Engineer: The target is a DUF5655 domain-containing protein, and the starting design is a 69-residue minibinder.

Target: MSEELSDFFALPPFKADEALVKLRRDLRELKPLAEKGTGELVRFEWKGLPVIELSLQAGDKPALAVSLAKKPSQRPDWLKQTLSSSADVRKWLDELKRSLKRWDDED

Starting design: SMEKLKEAREIKKIEDKLYGIIDDLKDEAHKKSDKGINVKVYKKVIKELEKIQKELYEAKKSLVLAVLQ

Backbone model:
Amino acid sequence: MSEELSDFFALPPFKADEALVKLRRDLRELKPLAEKGTGELVRFEWKGLPVIELSLQAGDKPALAVSLAKKPSQRPDWLKQTLSSSADVRKWLDELKRSLKRWDDED
Amino acid sequence: SMEKLKEAREIKKIEDKLYGIIDDLKDEAHKKSDKGINVKVYKKVIKELEKIQKELYEAKKSLVLAVLQ
């Protein structure tokens, strides 16, 4: 089947760049997260400790590369994921909110 | 030729726009639910739009198959 014909039945491409902008806005609203830096790698800290890294994934498929700290520390162990849909982003946000609650409870 | 598929392409455009609308509503409902706001209307509208989306997909599929016979 030609690529043009298969496109009729494919979902729209994930707009990773727009999703990144929207995700940053959502994260800025989550206390006590603070956005740091101005480069292509988007970073957020929890009470001064690095906990989130976001970037556009290089390659053929539009995606977000996201990293979430297993626990806050100066050099955390990272949980790395690739987000390829808005549903993926919503699930990751839920995971982040569970982490924020856990970190707050343990602090 | 791809001209014979122009109406199916128009249906595809409508599907893609509807996908975006549904996705935006899901995001809004998710945010409101996290704040404890009732989202029953959002869920009902999303469900109704997803039904329309499925019907558009099937109509597009039928049209493409009919054109390619």
């Amino acid at each position: 089947m030609s690529e043009e014909l298969s496109d009729f039945f494919a979902l729209p491409p994930f707009k990773a760049d727009e999703a990144l902008v929207k995700l940053r806005r959502d994260l800025r609203e989550l206390k006590p997260l603070a956005e740091k830096g101005t480069g292509e790698l988007v970073r957020f800290e929890w009470k001064g400790l690095p906990v989130i890294e976001l970037s556009l994934q290089a390659g053929d498929k539009p995606a977000l590369a996201v990293s979430l700290a297993k626990k806050p520390s100066q050099r955390p162990d990272w949980l790395k994921q690739t987000l390829s849909s808005s549903a993926d982003v919503r699930k990751w946000l839920d995971e982040l909110k569970r982490s924020l609650k856990r970190w707050d409870d343990e602090d | 030729s791809m001209e014979k598929l122009k109406e199916a392409r128009e249906i595809k455009k409508i599907e893609d726009k509807l996908y975006g609308i549904i996705d935006d509503l899901k995001d809004e409902a998710h945010k409101k639910s996290d704040k404890g706001i009732n989202v029953k209307v959002y869920k009902k509208v999303i469900k109704e739009l997803e039904k329309i989306q499925k019907e558009l997909y099937e109509a597009k599929k039928s049209l493409v198959l009919a054109v390619l016979q």

How does it sit?

Analyst: Structures and outcomes here are all computed rather than measured, with each change judged by how the predicted interface scores.

The binder uses two helices. L5, A8, R9 and K12 on its first helix surround the target's F8, while Y57, K60, K61 and V64 on its second lie against the target's F9. Further along the first helix, D16 and Y19 meet the target's loop around P12. Then comes a polar stretch, from binder D23 to D34, facing the target's K22, D26, S86, R90, D94 and K97.

Engineer: The starting design is our reference, then. What does A8Q do to the binder?

Analyst: It ranks worse. A8 rests against the target's F8, and with glutamine there the prediction finds no reliable placement for the binder. The longer, polar side chain may not fit beside the ring.

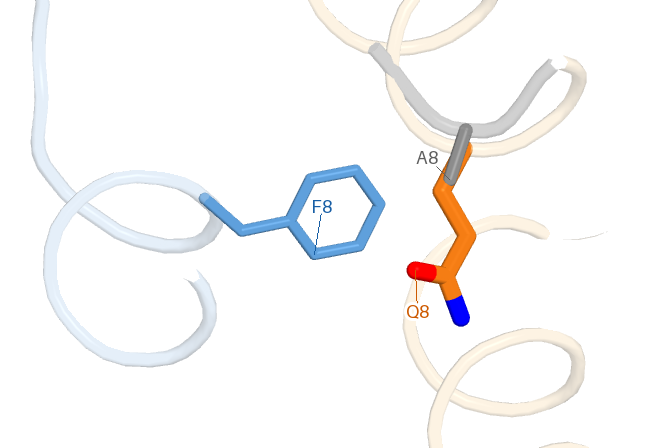
A8Q beside target F8, with the old side chain in gray, the new one in orange and the target in blue. Dashes in these pictures mark polar contacts in a single prediction; the discussion ignores those that don't recur across predictions.

Engineer: And A8S together with D23E?

Analyst: That candidate scores level with the reference, which stays. Serine is nearly as small as alanine and still touches target F8. Glutamate keeps the salt bridge to target R90, though it only leans on target S86 where aspartate made a hydrogen bond.

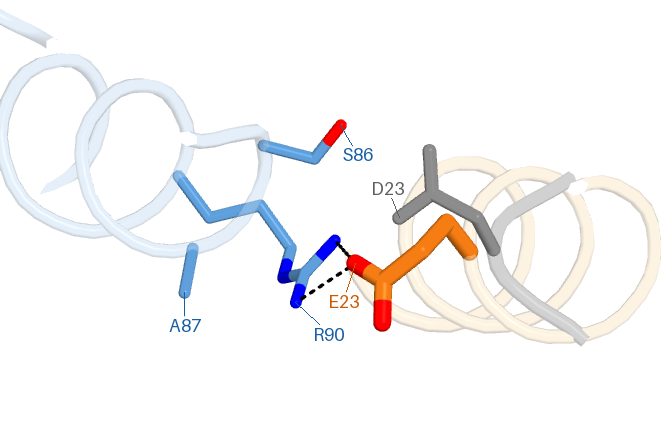
D23E with target S86, A87 and R90.

Engineer: How about D23N with D27N?

Analyst: The pair comes out behind in the prediction, with no dependable pose. Both aspartates form salt bridges to target R90, and D27 also pairs with target K22. Asparagine has a similar shape but no charge, so this basic patch probably needs an acidic partner. I can't say which loss matters more.

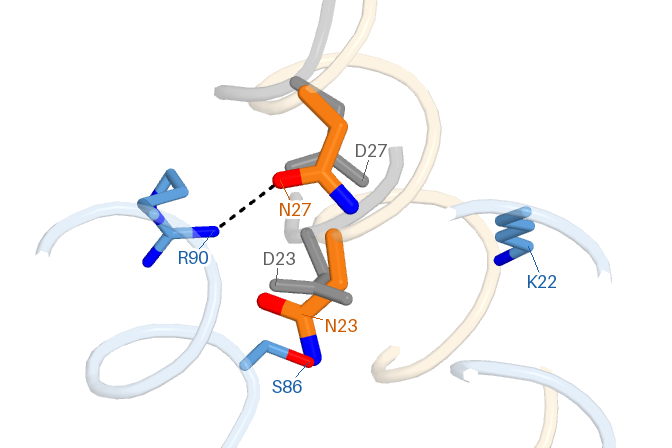
D23N and D27N with target K22, S86 and R90.

Engineer: What happens with L5N and A8T?

Analyst: They score below the reference. Binder L5 and A8 both lie against target F8, and the candidate has no convincing placement. Asparagine takes away hydrophobic surface and threonine adds a branch close to the ring; either could be responsible.

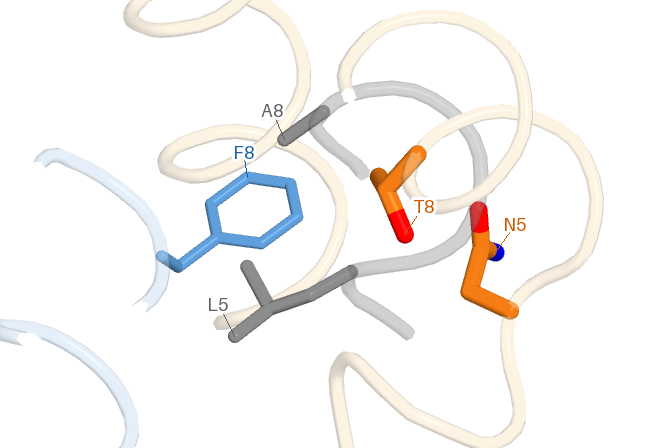
L5N and A8T around target F8.

Engineer: Take M2I with Y57K.

Analyst: The ranking hardly moves, so neither is kept. Binder M2 only grazes target E4, while Y57 rests on target F9, and neither replacement holds a lasting contact. The tyrosine seems dispensable, perhaps because other residues also cover F9.

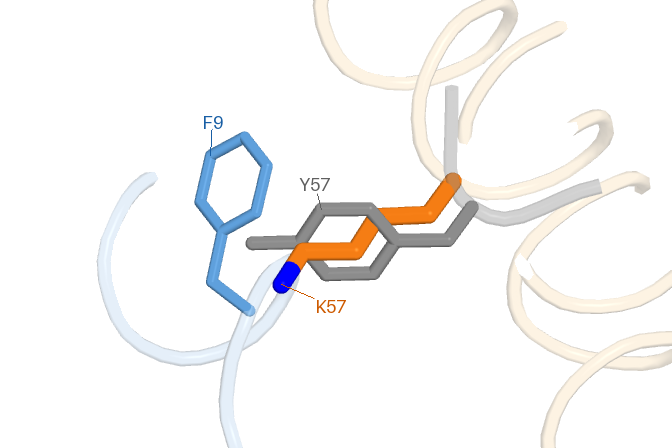
Y57K near target F9.

Engineer: What about A8V and K12L?

Analyst: That candidate is inferior by the score, and its pose is uncertain. Binder K12 lies along target F8 and hydrogen-bonds to the backbone of target A10, a bond leucine's side chain cannot make. Valine also adds bulk at position 8, so the two effects can't be separated.

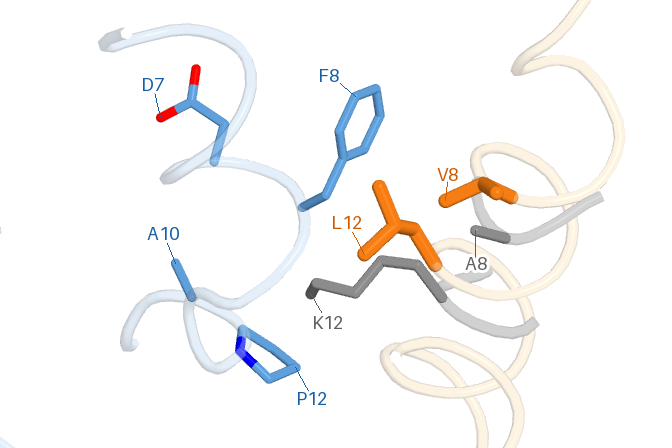
A8V and K12L with target D7, F8, A10 and P12.

Engineer: And D23E paired with D24N?

Analyst: It ties, more or less, and the reference stands. Glutamate again keeps the bridge to target R90 and touches S86, suggesting that charge matters more than exact length here. Binder D24 only brushes target K22, and asparagine gives up that contact at no evident cost.

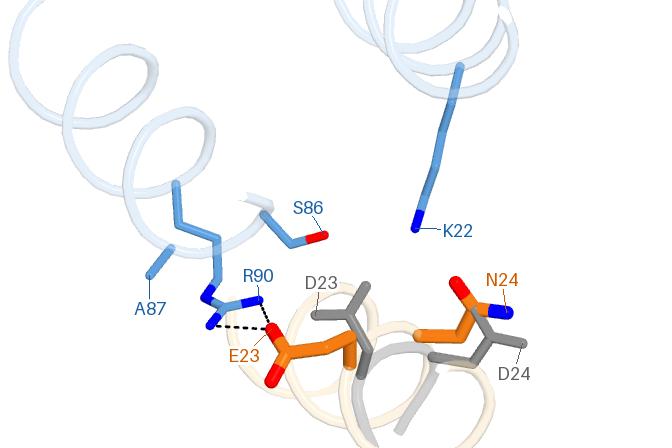
D23E and D24N with target K22, S86, A87 and R90.

Engineer: How does G20Y with A66K fare?

Analyst: It comes out far ahead in the prediction and becomes the reference, with both changes kept. Glycine at 20 makes no lasting contact. Tyrosine reaches the target's loop, lying against P12 and K15 and hydrogen-bonding to the backbone of P13. Aromatic rings pair well with proline, and loops often leave backbone groups free. Position 66 stays clear of the target before and after, so tyrosine is the likelier cause, though this candidate doesn't isolate it.

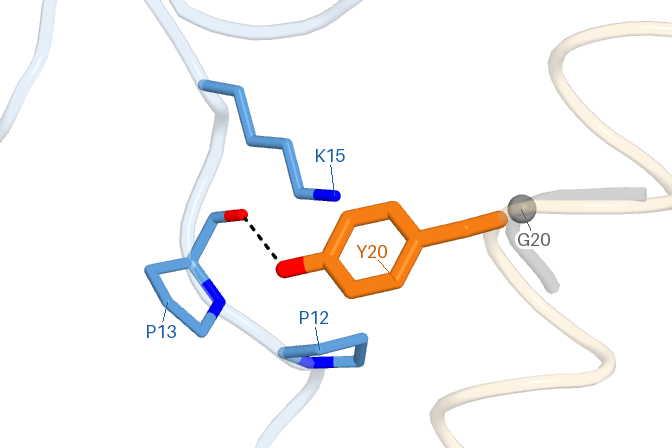
G20Y with target P12, P13 and K15.

Engineer: On that reference, what does K60Y do?

Analyst: It ranks far worse. Binder K60 lies across target F8 and F9 and hydrogen-bonds to the backbone of F8. Tyrosine keeps the bond and the F8 contact but loses F9, and the pose shifts. Binder A8 and K12 come off target F8, and Y19 comes off target L11. A new salt bridge from binder D24 to target K22 doesn't compensate. The rigid ring probably fits poorly where a slender chain served.

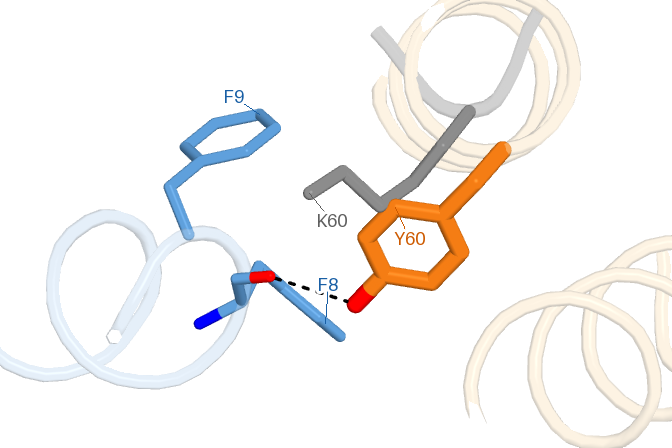
K60Y with target F8 and F9.

Engineer: And Y20F?

Analyst: Phenylalanine scores below tyrosine. The ring still meets target P12 and K15, but the hydrogen bond to the P13 backbone is gone, and extra contact between binder D27 and target K22 doesn't make up for it. Since the residues differ only by a hydroxyl, that bond likely contributes.

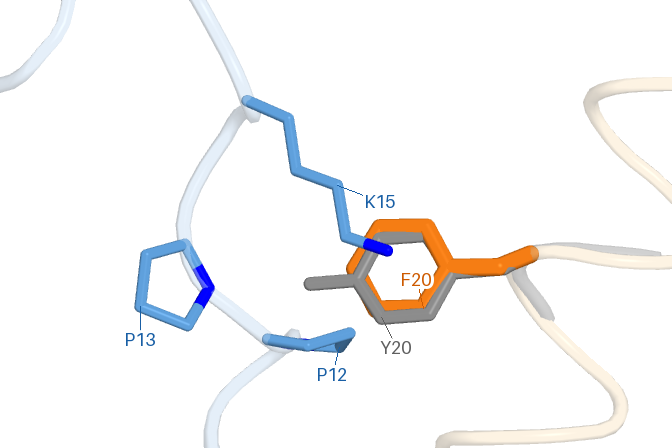
Y20F with target P12, P13 and K15.

Engineer: What does A8G give?

Analyst: Essentially the same score, so alanine stays. Glycine only skims target F8, which suggests that alanine's methyl contributes little. Glycine, alanine and serine are tolerated, while every candidate with something larger here falls behind. Staying small seems to be the requirement.

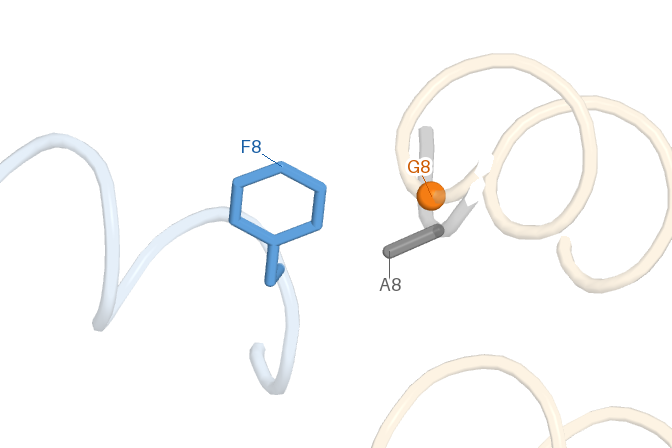
A8G beside target F8.

Engineer: How about H30F?

Analyst: It ranks alongside the reference and isn't adopted. Histidine rests on target R90 and hydrogen-bonds to target D94. Phenylalanine trades that bond for broader contact across R90, L93 and D94, and binder D34 is no longer close to the like-charged D94. The gains and losses may simply cancel.

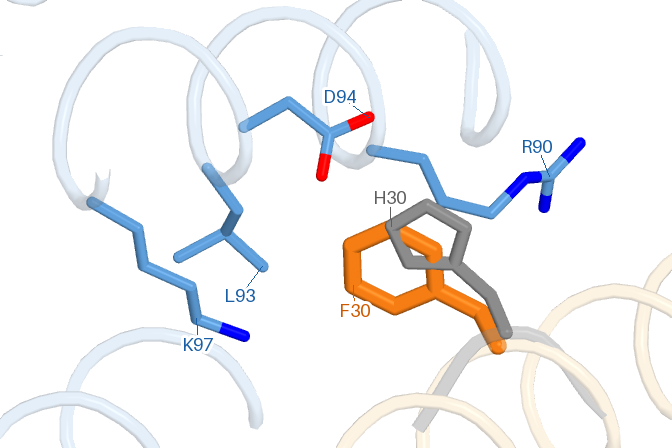
H30F with target R90, L93, D94 and K97.

Engineer: And K60R?

Analyst: Arginine is inferior by the score. It preserves the charge and the hydrogen bond to target F8's backbone, but loses lysine's packing against both F8 and F9. Binder K61 comes off F9 too. As with tyrosine, the bond alone appears insufficient without lysine's fit against the two rings.

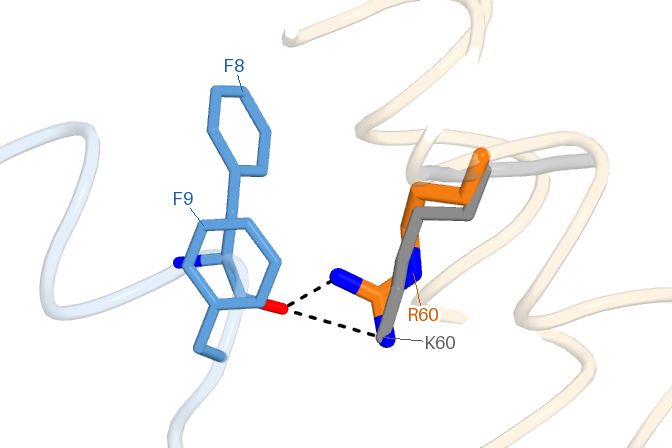
K60R with target F8 and F9.

Engineer: What comes of D27E with V64K?

Analyst: That candidate falls far behind in the prediction, with no trustworthy pose. In the reference, binder D27 bridges target K22 and R90, and V64 sits against target F8 and F9. Lysine brings a charge to a hydrophobic contact, and glutamate's extra length could upset the bridges. Either or both may be at fault.

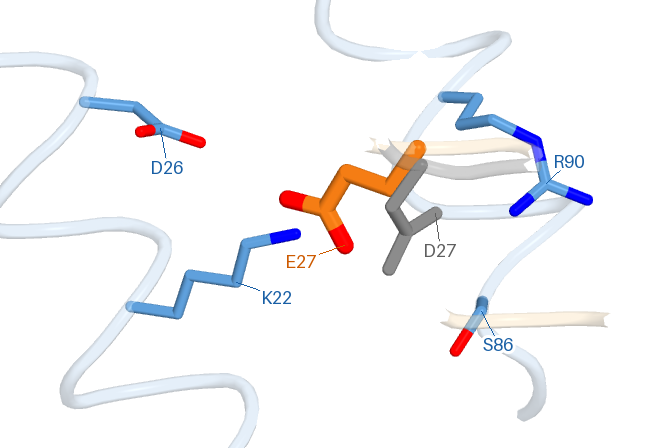
D27E, laid onto the reference's pose, with target K22, D26, S86 and R90.

Engineer: What about Y20R?

Analyst: It ranks worse. Arginine still touches target K15, but puts a positive charge beside it and loses both the P12 contact and the P13 hydrogen bond. Together with the phenylalanine result, this suggests the loop suits an uncharged ring carrying a hydroxyl.

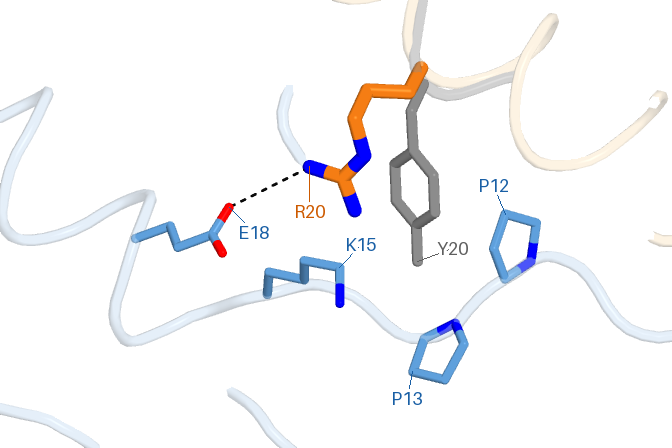
Y20R with target P12, P13, K15 and E18.

Engineer: And D34M?

Analyst: It scores above the reference and replaces it. Aspartate forms a salt bridge with target K97 but sits near the like-charged target D94. Methionine lies against target L93 and K97, with a backbone hydrogen bond to K97. Binder H30 also gains a hydrogen bond to target R90's backbone, and binder K35 gains a salt bridge to target E29. Less repulsion and more hydrophobic contact plausibly outweigh the lost bridge.

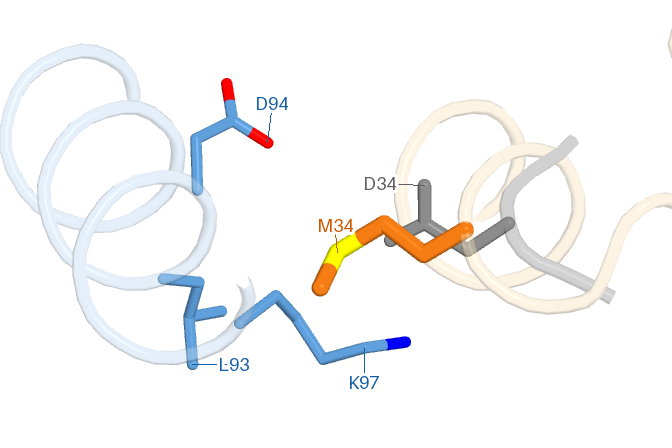
D34M with target L93, D94 and K97.

Engineer: With M34 in place, how does K60Y do?

Analyst: It comes out behind in the prediction here too. Tyrosine keeps lysine's contact and backbone bond with target F8 but misses F9, and binder A8 and K12 again come off F8. The same losses in two backgrounds point to a poor local fit.

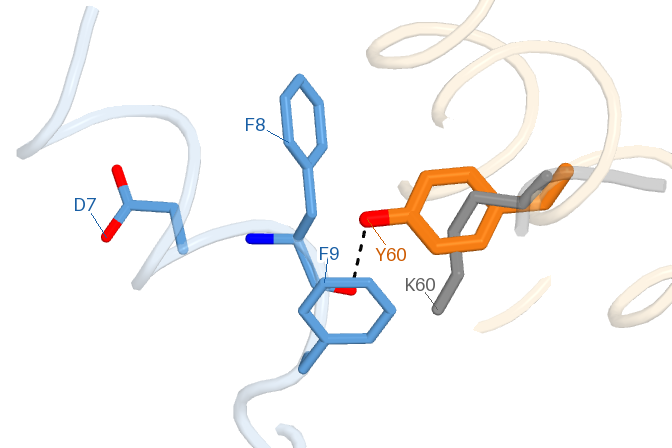
K60Y with target D7, F8 and F9.

Engineer: How about V64I?

Analyst: There's little to choose between them, so valine remains. Both are branched and hydrophobic, and both rest on target F8 and F9. The extra carbon seems to fit without adding anything.

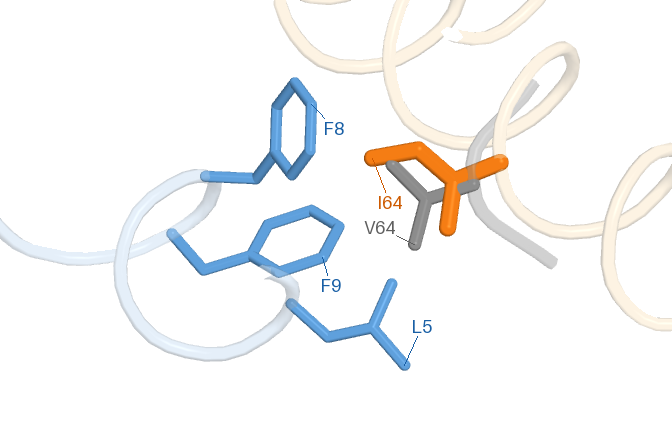
V64I with target L5, F8 and F9.

Engineer: And M34D with Y57H?

Analyst: That candidate ranks worse. Aspartate regains the salt bridge to target K97, but returns its charge to the vicinity of target D94 and gives up methionine's packing. The bond from binder H30 to target R90's backbone disappears, as does the bridge from binder K35 to target E29. Histidine still touches target F9, as tyrosine does. Position 34 is the likelier cause, since it undoes a gain seen on its own.

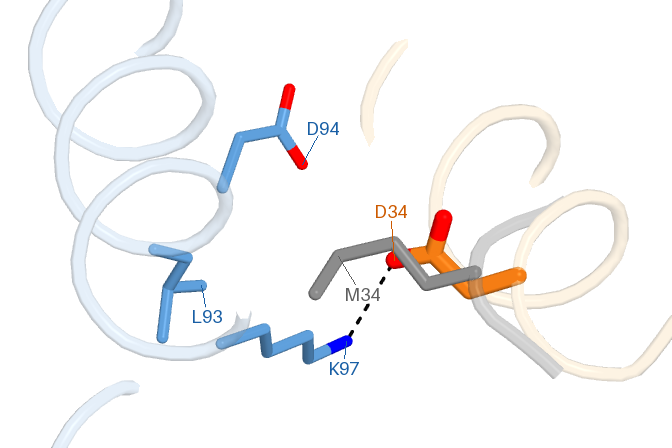
M34D with target L93, D94 and K97.

Engineer: Which design is best overall?

Analyst: The one carrying G20Y, D34M and A66K. It ranks far better than the start, and its interface is predicted with confidence.

Final design: SMEKLKEAREIKKIEDKLYYIIDDLKDEAHKKSMKGINVKVYKKVIKELEKIQKELYEAKKSLVLKVLQ

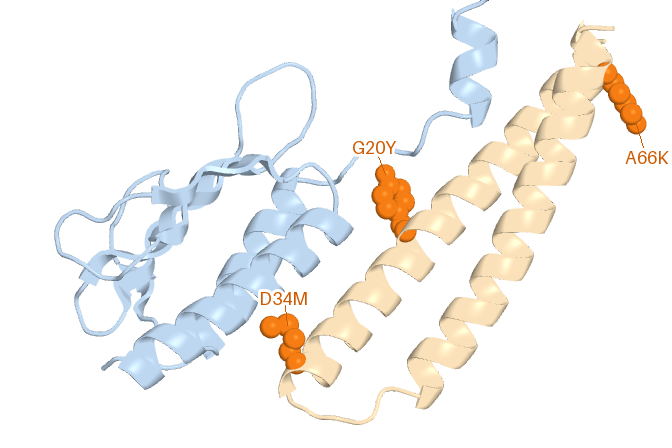
The final complex, with the target in pale blue, the binder in pale orange and the side chains that differ from the start as orange spheres.

Engineer: So what does this target want from a binder?

Analyst: Around the target's F8 and F9, the predictions favor a close fit: a small residue at binder position 8, lysine at 60 rather than tyrosine or arginine, and valine or isoleucine at 64. Binder L5 and K12 look worth keeping, though each is changed only alongside position 8. Position 57 seems more forgiving.

At the target's loop from P12 to K15, they favor tyrosine at binder position 20, for both its ring and its hydroxyl. Facing the target's K22 and R90, they favor acidic side chains: aspartate or glutamate at 23, and aspartate at 27. Histidine and phenylalanine do about equally well at 30, and methionine is preferred to aspartate at 34, against the target's L93 and K97.

They disfavor bulk at position 8, neutralizing 23 and 27 together, and like charges beside the target's K15 or D94. Lysine at 64 is suspect too, though it appears only in a paired change.